# Reshaping a minibinder against phosphoglycolate phosphatase

The target, a phosphoglycolate phosphatase from Gammaproteobacteria: MSIQCVLFDLDGTLLDTSYDFAYALNQTCRHYEQQPLRYQDIRKTVSQGGLAMTQLAFPGLEGEELEARRQFFLDVYFKNIDHHTRVFPGLEAGLAEIAQKNLNWGIVTNKPGWLTEKLLENISFPSKPLSVISGDTLSVRKPHPEPLLLAAQQCGAEPENCIYIGDHPRDIEAGINAGMQTGAAMFGYLPEGAQETAWPANHFFETPIEITHFIREQL

The starting minibinder, 66 residues long: MNIKILKVEKEKDGDFASYIFDVEVDGKKYTVYVMVFPKGPVPIFVRPKDFDEEKFKEYIKSNNLV

Backbone model:
Amino acid sequence: MSIQCVLFDLDGTLLDTSYDFAYALNQTCRHYEQQPLRYQDIRKTVSQGGLAMTQLAFPGLEGEELEARRQFFLDVYFKNIDHHTRVFPGLEAGLAEIAQKNLNWGIVTNKPGWLTEKLLENISFPSKPLSVISGDTLSVRKPHPEPLLLAAQQCGAEPENCIYIGDHPRDIEAGINAGMQTGAAMFGYLPEGAQETAWPANHFFETPIEITHFIREQL
Amino acid sequence: MNIKILKVEKEKDGDFASYIFDVEVDGKKYTVYVMVFPKGPVPIFVRPKDFDEEKFKEYIKSNNLV
């Protein structure tokens, strides 16, 4: 089996976006006269999306007011999107190995396209990703396999020659549904209790450096 | 401004750190949350809001508290 294409989830796998989300959510708390949240509580919620983070800040809020606060939060995030976000320390060398080995690579995220595009404007990679699939690029998203299948097509690889690496059980499910190898980024923004759940991934990466070692040694 | 640090708690994640200060200023108590990023400004979030954030930033810098 020969891996020719490496696909990454974005938040909590390729990029550490937690600091910019934490800033934006606490600015939102400040705006609505709520106590700031502890960083670690925000970090644990990032993979569940903007609505979940808003609900964390405003428990019990529903309907139009919840949606208004979610939009305020995402607007603050958008305006400050790349202040602290960067490739996870230790994974930068892995991206350099991808470029040096001429491997194809891409990004598949459930993050909305308008946020994904803004975030990536100012991030420089050693080689350009051949595919960037956002949460609204298609009418379906992870754990549906279609986003991964489209990314493989754009990278010119058969699914069985791809590995998908993500930090959420739905990423592993999506990769399996697509017929790909899978890697679990255990350093990411795992949902509460996820460490105690059996992940049917082919590879487990406890740190970003382990992904770099995998690329260097196995690909 | 008569600042008294009553308590401090620290969380760290890589090059990021956050601090929660329990502070008393002229007899009134505040909770001050400070985010220290690898680069850029040091945001402060305080409750209650009648607090001089810029003076506190100077205070924590002058006293090497973060």

The site of interest on the target includes a helical stretch bearing Tyr19, Tyr23, Asn26 and Arg30, a loop from Glu33 to Arg38, and the nearby Tyr39 and His84. All the structures and outcomes we will see were predicted by computer, and none was measured.

At the outset, the model could not place the binder on the target with confidence. Each variant was made from the working design, meaning the best one so far, and compared with it.

## 1. E11Q

We began in the binder's first strand with E11Q, which was computed to be unfavorable. Glutamine keeps the size of glutamate but drops its charge. Neither version had a reliable position on the target, so no contact could explain the difference.

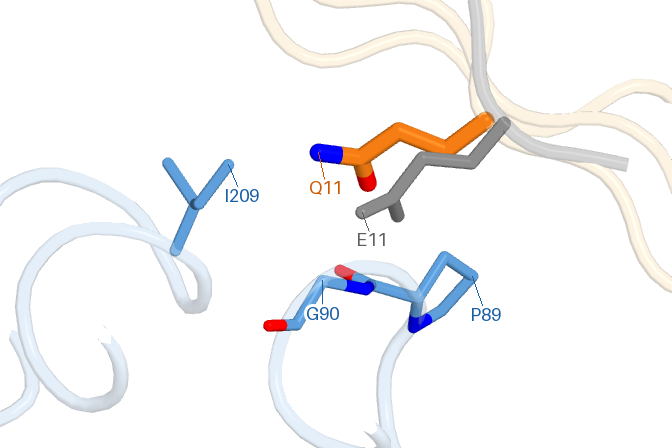
E11Q, with the old binder laid onto the new pose, the old side chain in gray, the new one in orange, and target Pro89, Gly90 and Ile209 in blue. In every panel, a dashed line is a polar contact in that particular model; a bond that most other predictions lack is treated as absent in the text.

## 2. D13Q

Two residues along, D13Q scored below the working design. A short acid became a longer, neutral amide, and the binder's placement stayed uncertain.

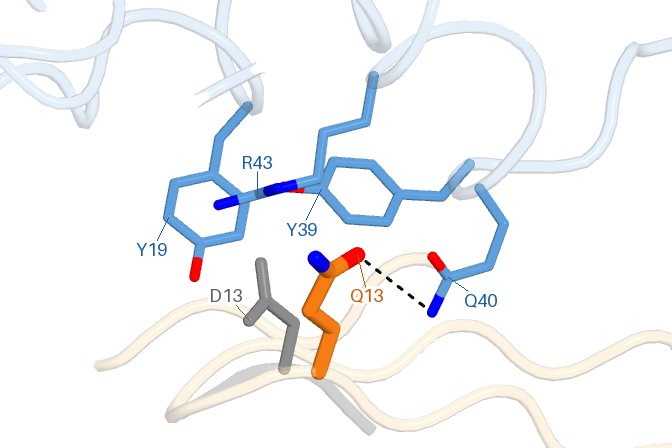
D13Q, shown with target Tyr19, Tyr39, Gln40 and Arg43.

## 3. E9V

With E9V, also in the first strand, the modelled interaction got weaker. Valine generally suits strands, but trading a charge for this branched hydrophobic group brought no defined interface.

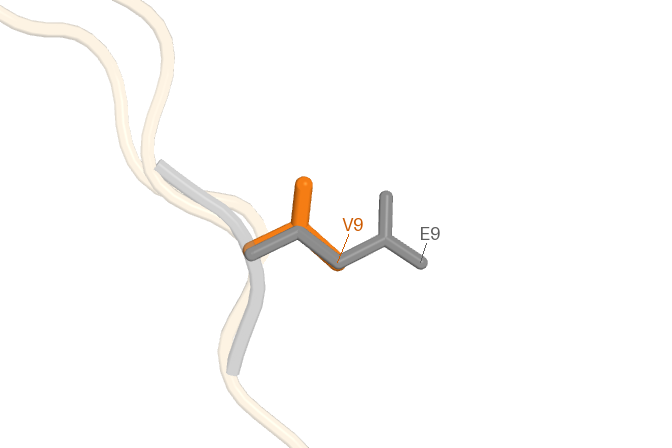
E9V, with the old binder laid onto the new pose and no target residue near enough to draw.

## 4. D13E

Back at binder position 13, D13E was expected to reduce affinity. It kept the negative charge and added just one methylene group. The binding geometry remained unresolved, leaving the cause open.

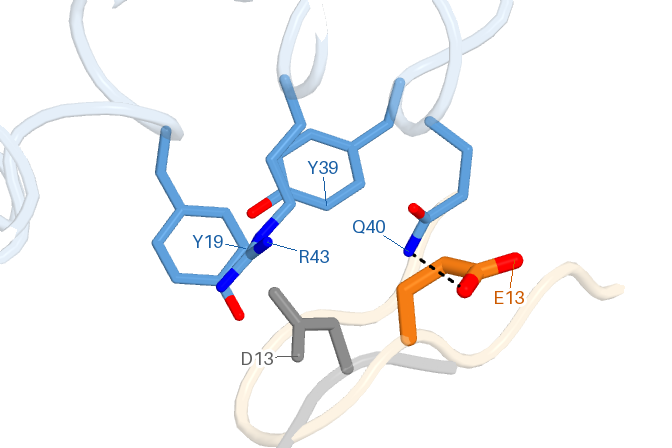
D13E alongside target Tyr19, Tyr39, Gln40 and Arg43.

## 5. D13K

Reversing that charge with D13K made the design less likely to bind, by the model. Again there was no trustworthy complex to inspect. Neutral, acidic and basic replacements had all trailed aspartate, hinting that its shortness mattered.

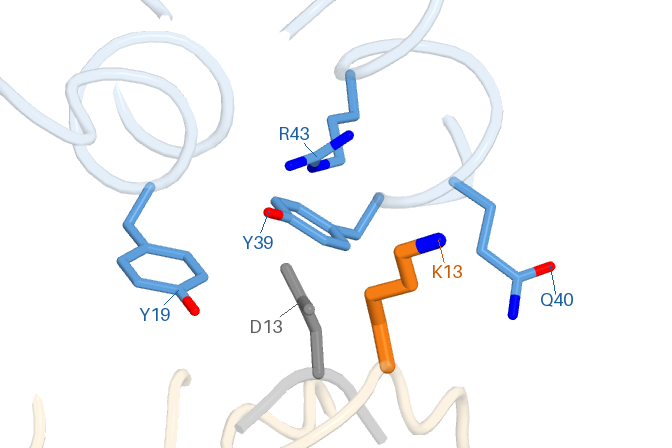
D13K with Tyr19, Tyr39, Gln40 and Arg43 of the target.

## 6. E53K

In the binder's helix, the charge reversal E53K was computed to be unfavorable. The model could not settle on an arrangement with either residue, so no particular charge pairing could be blamed.

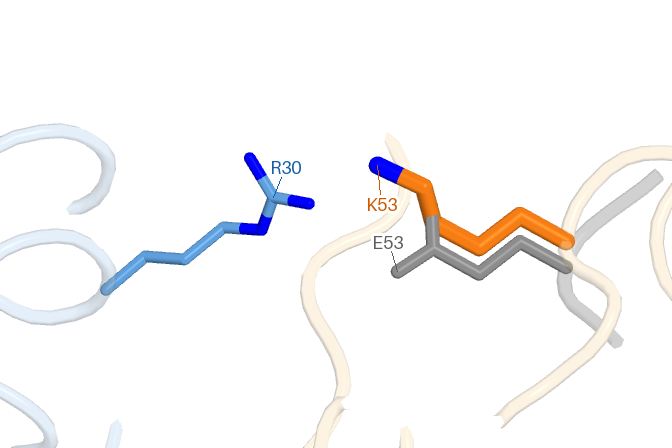
E53K and the target's Arg30.

## 7. E11D and F45S

Pairing E11D in the first strand with F45S in the fourth gave a variant that scored below the working design. One shortened an acid, and the other swapped an aromatic ring for a small polar group. The pose was still undetermined, and their effects could not be separated.

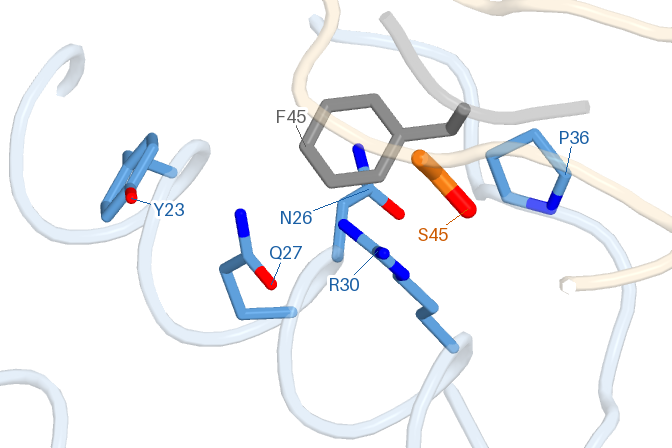
F45S with target Tyr23, Asn26, Gln27, Arg30 and Pro36.

## 8. F16M

In the second strand, F16M weakened the modelled interaction. Methionine is hydrophobic like phenylalanine, but flexible where the ring is flat and rigid. No dependable contacts emerged, and the starting sequence remained the working design.

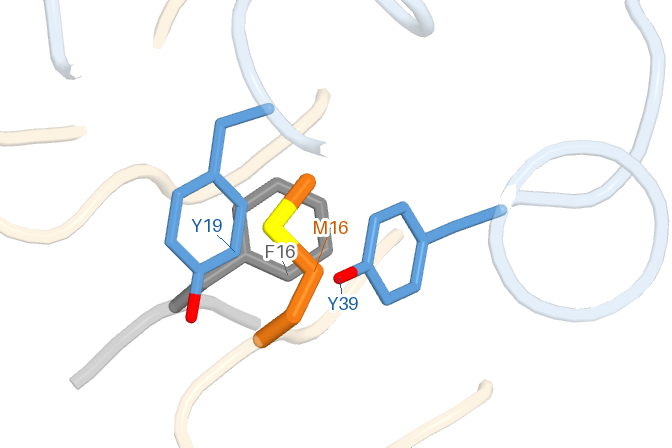
F16M beside target Tyr19 and Tyr39.

## 9. V46A

V46A, in the fourth strand, was expected to enhance affinity greatly. The binder now had a well-defined place on the target, yet its Ala46 only grazed the target's Arg30.

So light a touch hardly explains the gain. Perhaps the smaller side chain let the strand or the neighboring structure settle into a shape that fitted the target. V46A was carried forward.

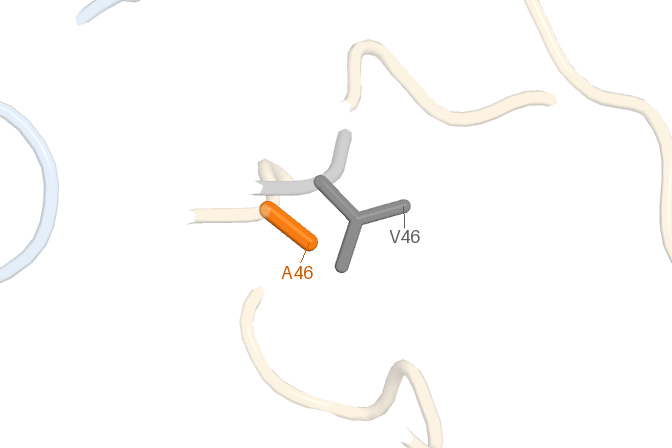
V46A, with no target residue close enough to be drawn.

## 10. E53I

In the helix, E53I scored far below the new working design. The binder's Glu53 had been forming a salt bridge with the target's Arg30. Isoleucine cannot supply that charge pairing, and the model lost confidence in the whole pose.

The bridge was probably an anchor, a reading consistent with lysine also having fared worse here. Glu53 stayed.

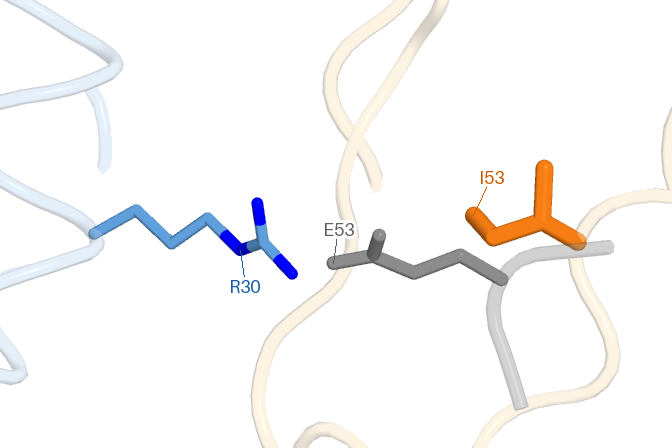
E53I with Arg30 of the target.

## 11. Y33N

With Y33N, in the third strand, the modelled interaction became much stronger. The binder's tyrosine had rested against target Asn26 and Pro36. Asparagine kept the contact with Pro36 and made a hydrogen bond to Asn26. Elsewhere, binder Phe37 came into contact with target Tyr23.

An amide can both donate and accept hydrogen bonds, making it a natural partner for another amide. Removing the bulky ring may also have let the surfaces seat more closely. Y33N joined V46A in the working design.

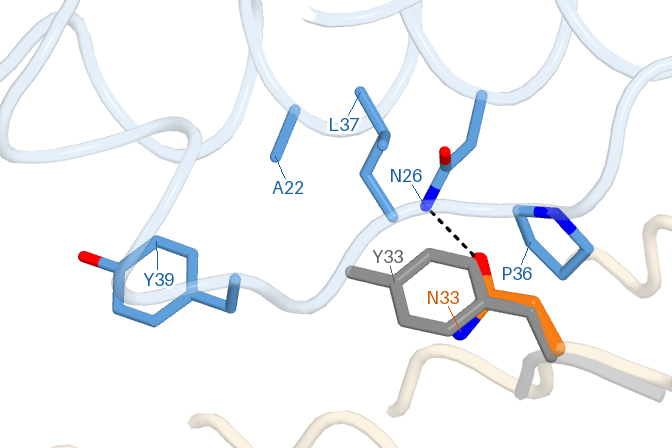
Y33N among target Ala22, Asn26, Pro36, Leu37 and Tyr39.

## 12. F37L and A46V

Next came F37L in a binder loop together with A46V, and the pair was computed to be strongly unfavorable. Binder Phe37 had nestled against target Tyr19, Tyr23 and His84, whereas leucine kept only His84. The restored Val46 brushed target Arg30, much as alanine had.

The binder's Pro43 and Phe45 also lost their hold on target Tyr23. There were compensations: binder Asp13 left the like-charged target Asp16 and formed a salt bridge with Arg43, while binder Ile20 and Pro38 met target Pro36 and His84, respectively.

Losing the packing around the target's tyrosines plausibly outweighed those gains. But valine had already done poorly at position 46, so we cannot pin the result on leucine. Neither substitution was kept.

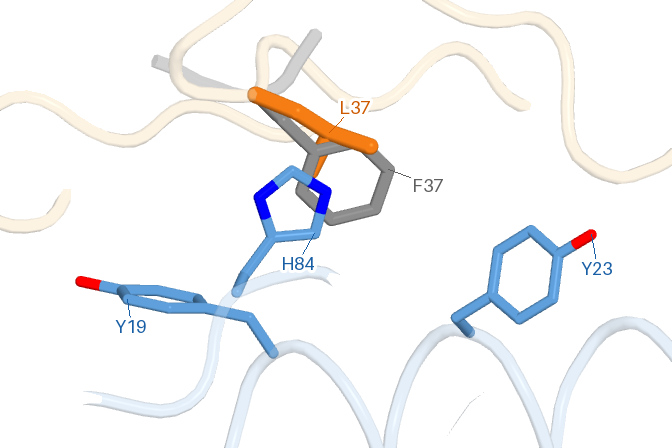
F37L with target Tyr19, Tyr23 and His84.

## 13. P41E

The loop substitution P41E left predicted binding about the same. Binder Pro41 had no consistent partner on the target, and glutamate only skimmed the target's His84. Binder Lys39 picked up a hydrogen bond to the backbone of target His83.

This position seemed peripheral, and the extra contacts brought no clear benefit. The working design kept its proline.

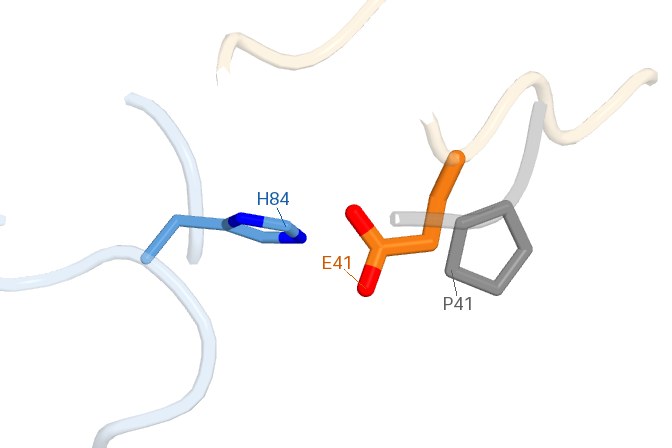
P41E near the target's His84.

## 14. M35W

M35W, in the third strand, left the design far less likely to bind, by the model. Binder Met35 had lain against Ala22, Tyr23 and Asn26 on the target's helix. With tryptophan, the binder could no longer be placed reliably.

Methionine's slender chain can bend to follow a helix surface, while a rigid double ring probably needed more room than was available. Met35 was retained.

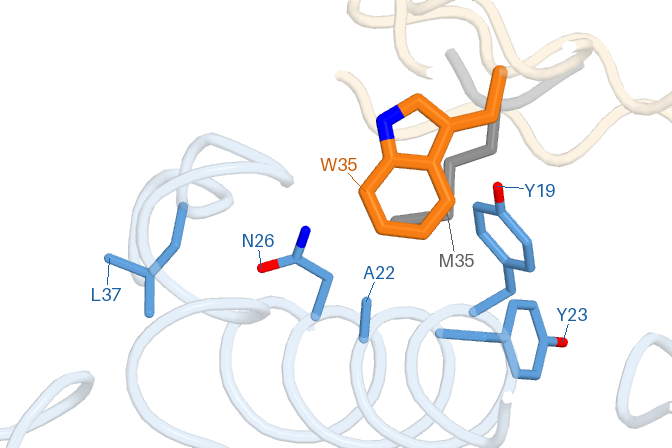
M35W with target Tyr19, Ala22, Tyr23, Asn26 and Leu37.

## 15. R47N and P48S

Two neighboring loop substitutions, R47N and P48S, together scored above the working design. Binder Arg47 had lain along target Glu33, Gln34 and Gln35, hydrogen bonding to the backbone of Glu33. Asparagine gave up that bond and made only glancing contact with those residues and Pro36. At binder position 48, serine grazed target Glu33 just as proline had.

The contacts do not explain this improvement. A shorter side chain or a freer backbone may have helped the loop fit, but neither substitution can take the credit alone. Both were carried forward.

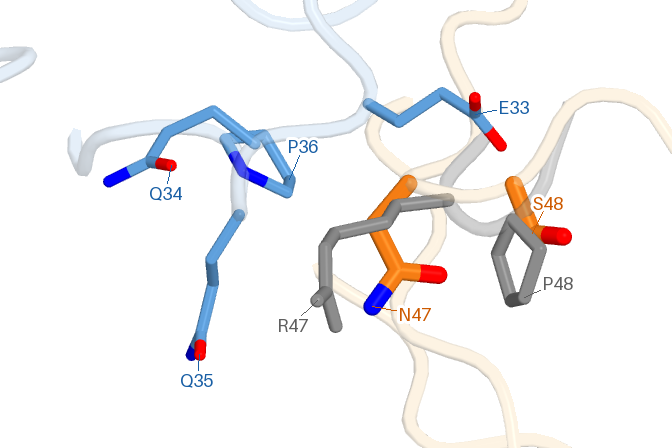
R47N and P48S beside target Glu33, Gln34, Gln35 and Pro36.

## 16. F45W

Enlarging the ring in the fourth strand with F45W was expected to reduce affinity sharply. Binder Phe45 had sat against target Tyr23, Asn26, Gln27 and Arg30. Tryptophan lost Gln27, kept the others and added a hydrogen bond to the backbone of Asn26.

The new bond was evidently not enough, and the larger ring may have fitted the helix face less snugly. Serine had also scored lower here, though alongside another substitution and without a defined pose. Phe45 stayed.

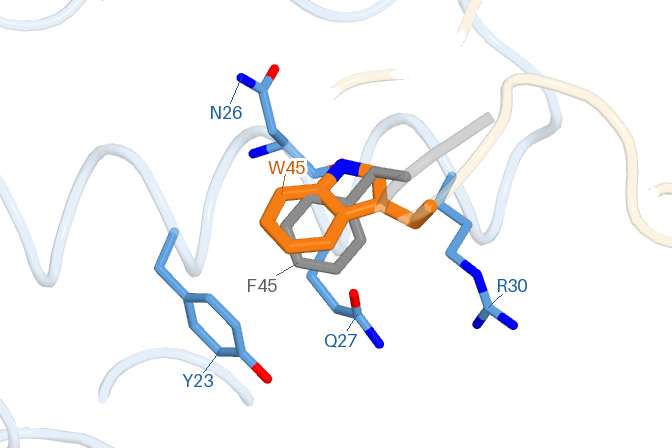
F45W against target Tyr23, Asn26, Gln27 and Arg30.

## 17. N47K

With N47K, in the loop after the fourth strand, the modelled interaction got much weaker. Where the binder's asparagine had only skirted the target's loop, lysine pressed against Glu33, Gln34 and Gln35.

Other contacts shifted too. Binder Lys49 lost its backbone hydrogen bond to target Glu33. Binder Asp13 traded its hydrogen bond with target Tyr19 for a salt bridge with Arg43. Binder Ile20 moved from target Arg38 to Pro36, and binder Ser18 met target Tyr39.

A long, positive side chain here may have nudged the whole binder out of its preferred position, which would also fit the earlier gain when arginine was replaced along with Pro48. Asn47 was kept.

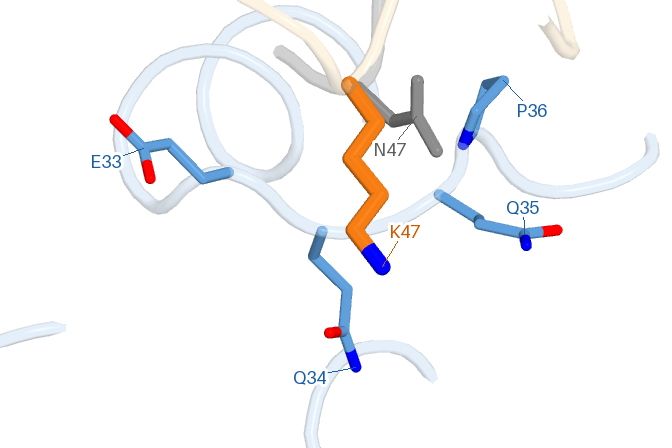
N47K with target Glu33, Gln34, Gln35 and Pro36.

## What this target wants from a binder

The best design was variant 15, carrying Y33N, V46A, R47N and P48S. It scored far above the start and had a confidently predicted interface.

Its sequence: MNIKILKVEKEKDGDFASYIFDVEVDGKKYTVNVMVFPKGPVPIFANSKDFDEEKFKEYIKSNNLV

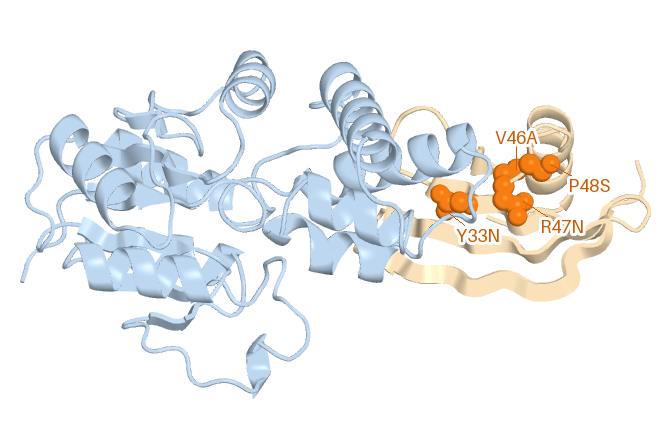
The whole final complex, with the target in pale blue, the binder in pale orange, and side chains that differ from the start as orange spheres.

At the center, the predictions favor hydrophobic side chains of the right size. Binder Met35, Phe37, Pro43 and Phe45 gathered around target Tyr23, while binder Phe16 and Phe37 covered target Tyr19. Beside them, the model preferred a compact amide, binder Asn33, hydrogen bonded to target Asn26.

On the flanks, the predictions favor acids facing the target's arginines. Binder Glu53 paired with target Arg30, and binder Glu9 and Glu11 with target Arg38. Binder Asp13 hydrogen bonded to target Tyr19 and Tyr39, despite lying near the like-charged Asp16. The evidence for this first strand is thinner, because its substitutions were tried before there was a reliable pose.

Near the target's Glu33 loop, the predictions favor small residues that make light contact: binder Ala46, followed by Asn47 and Ser48, with the backbone of Lys49 hydrogen bonded to that glutamate.

In the binder, they argue against tryptophan at 35 or 45, tyrosine at 33, valine at 46, lysine at 47 and losing the acid at 53. On this surface, the model tended to reward a side chain that fitted over one that simply offered more bulk.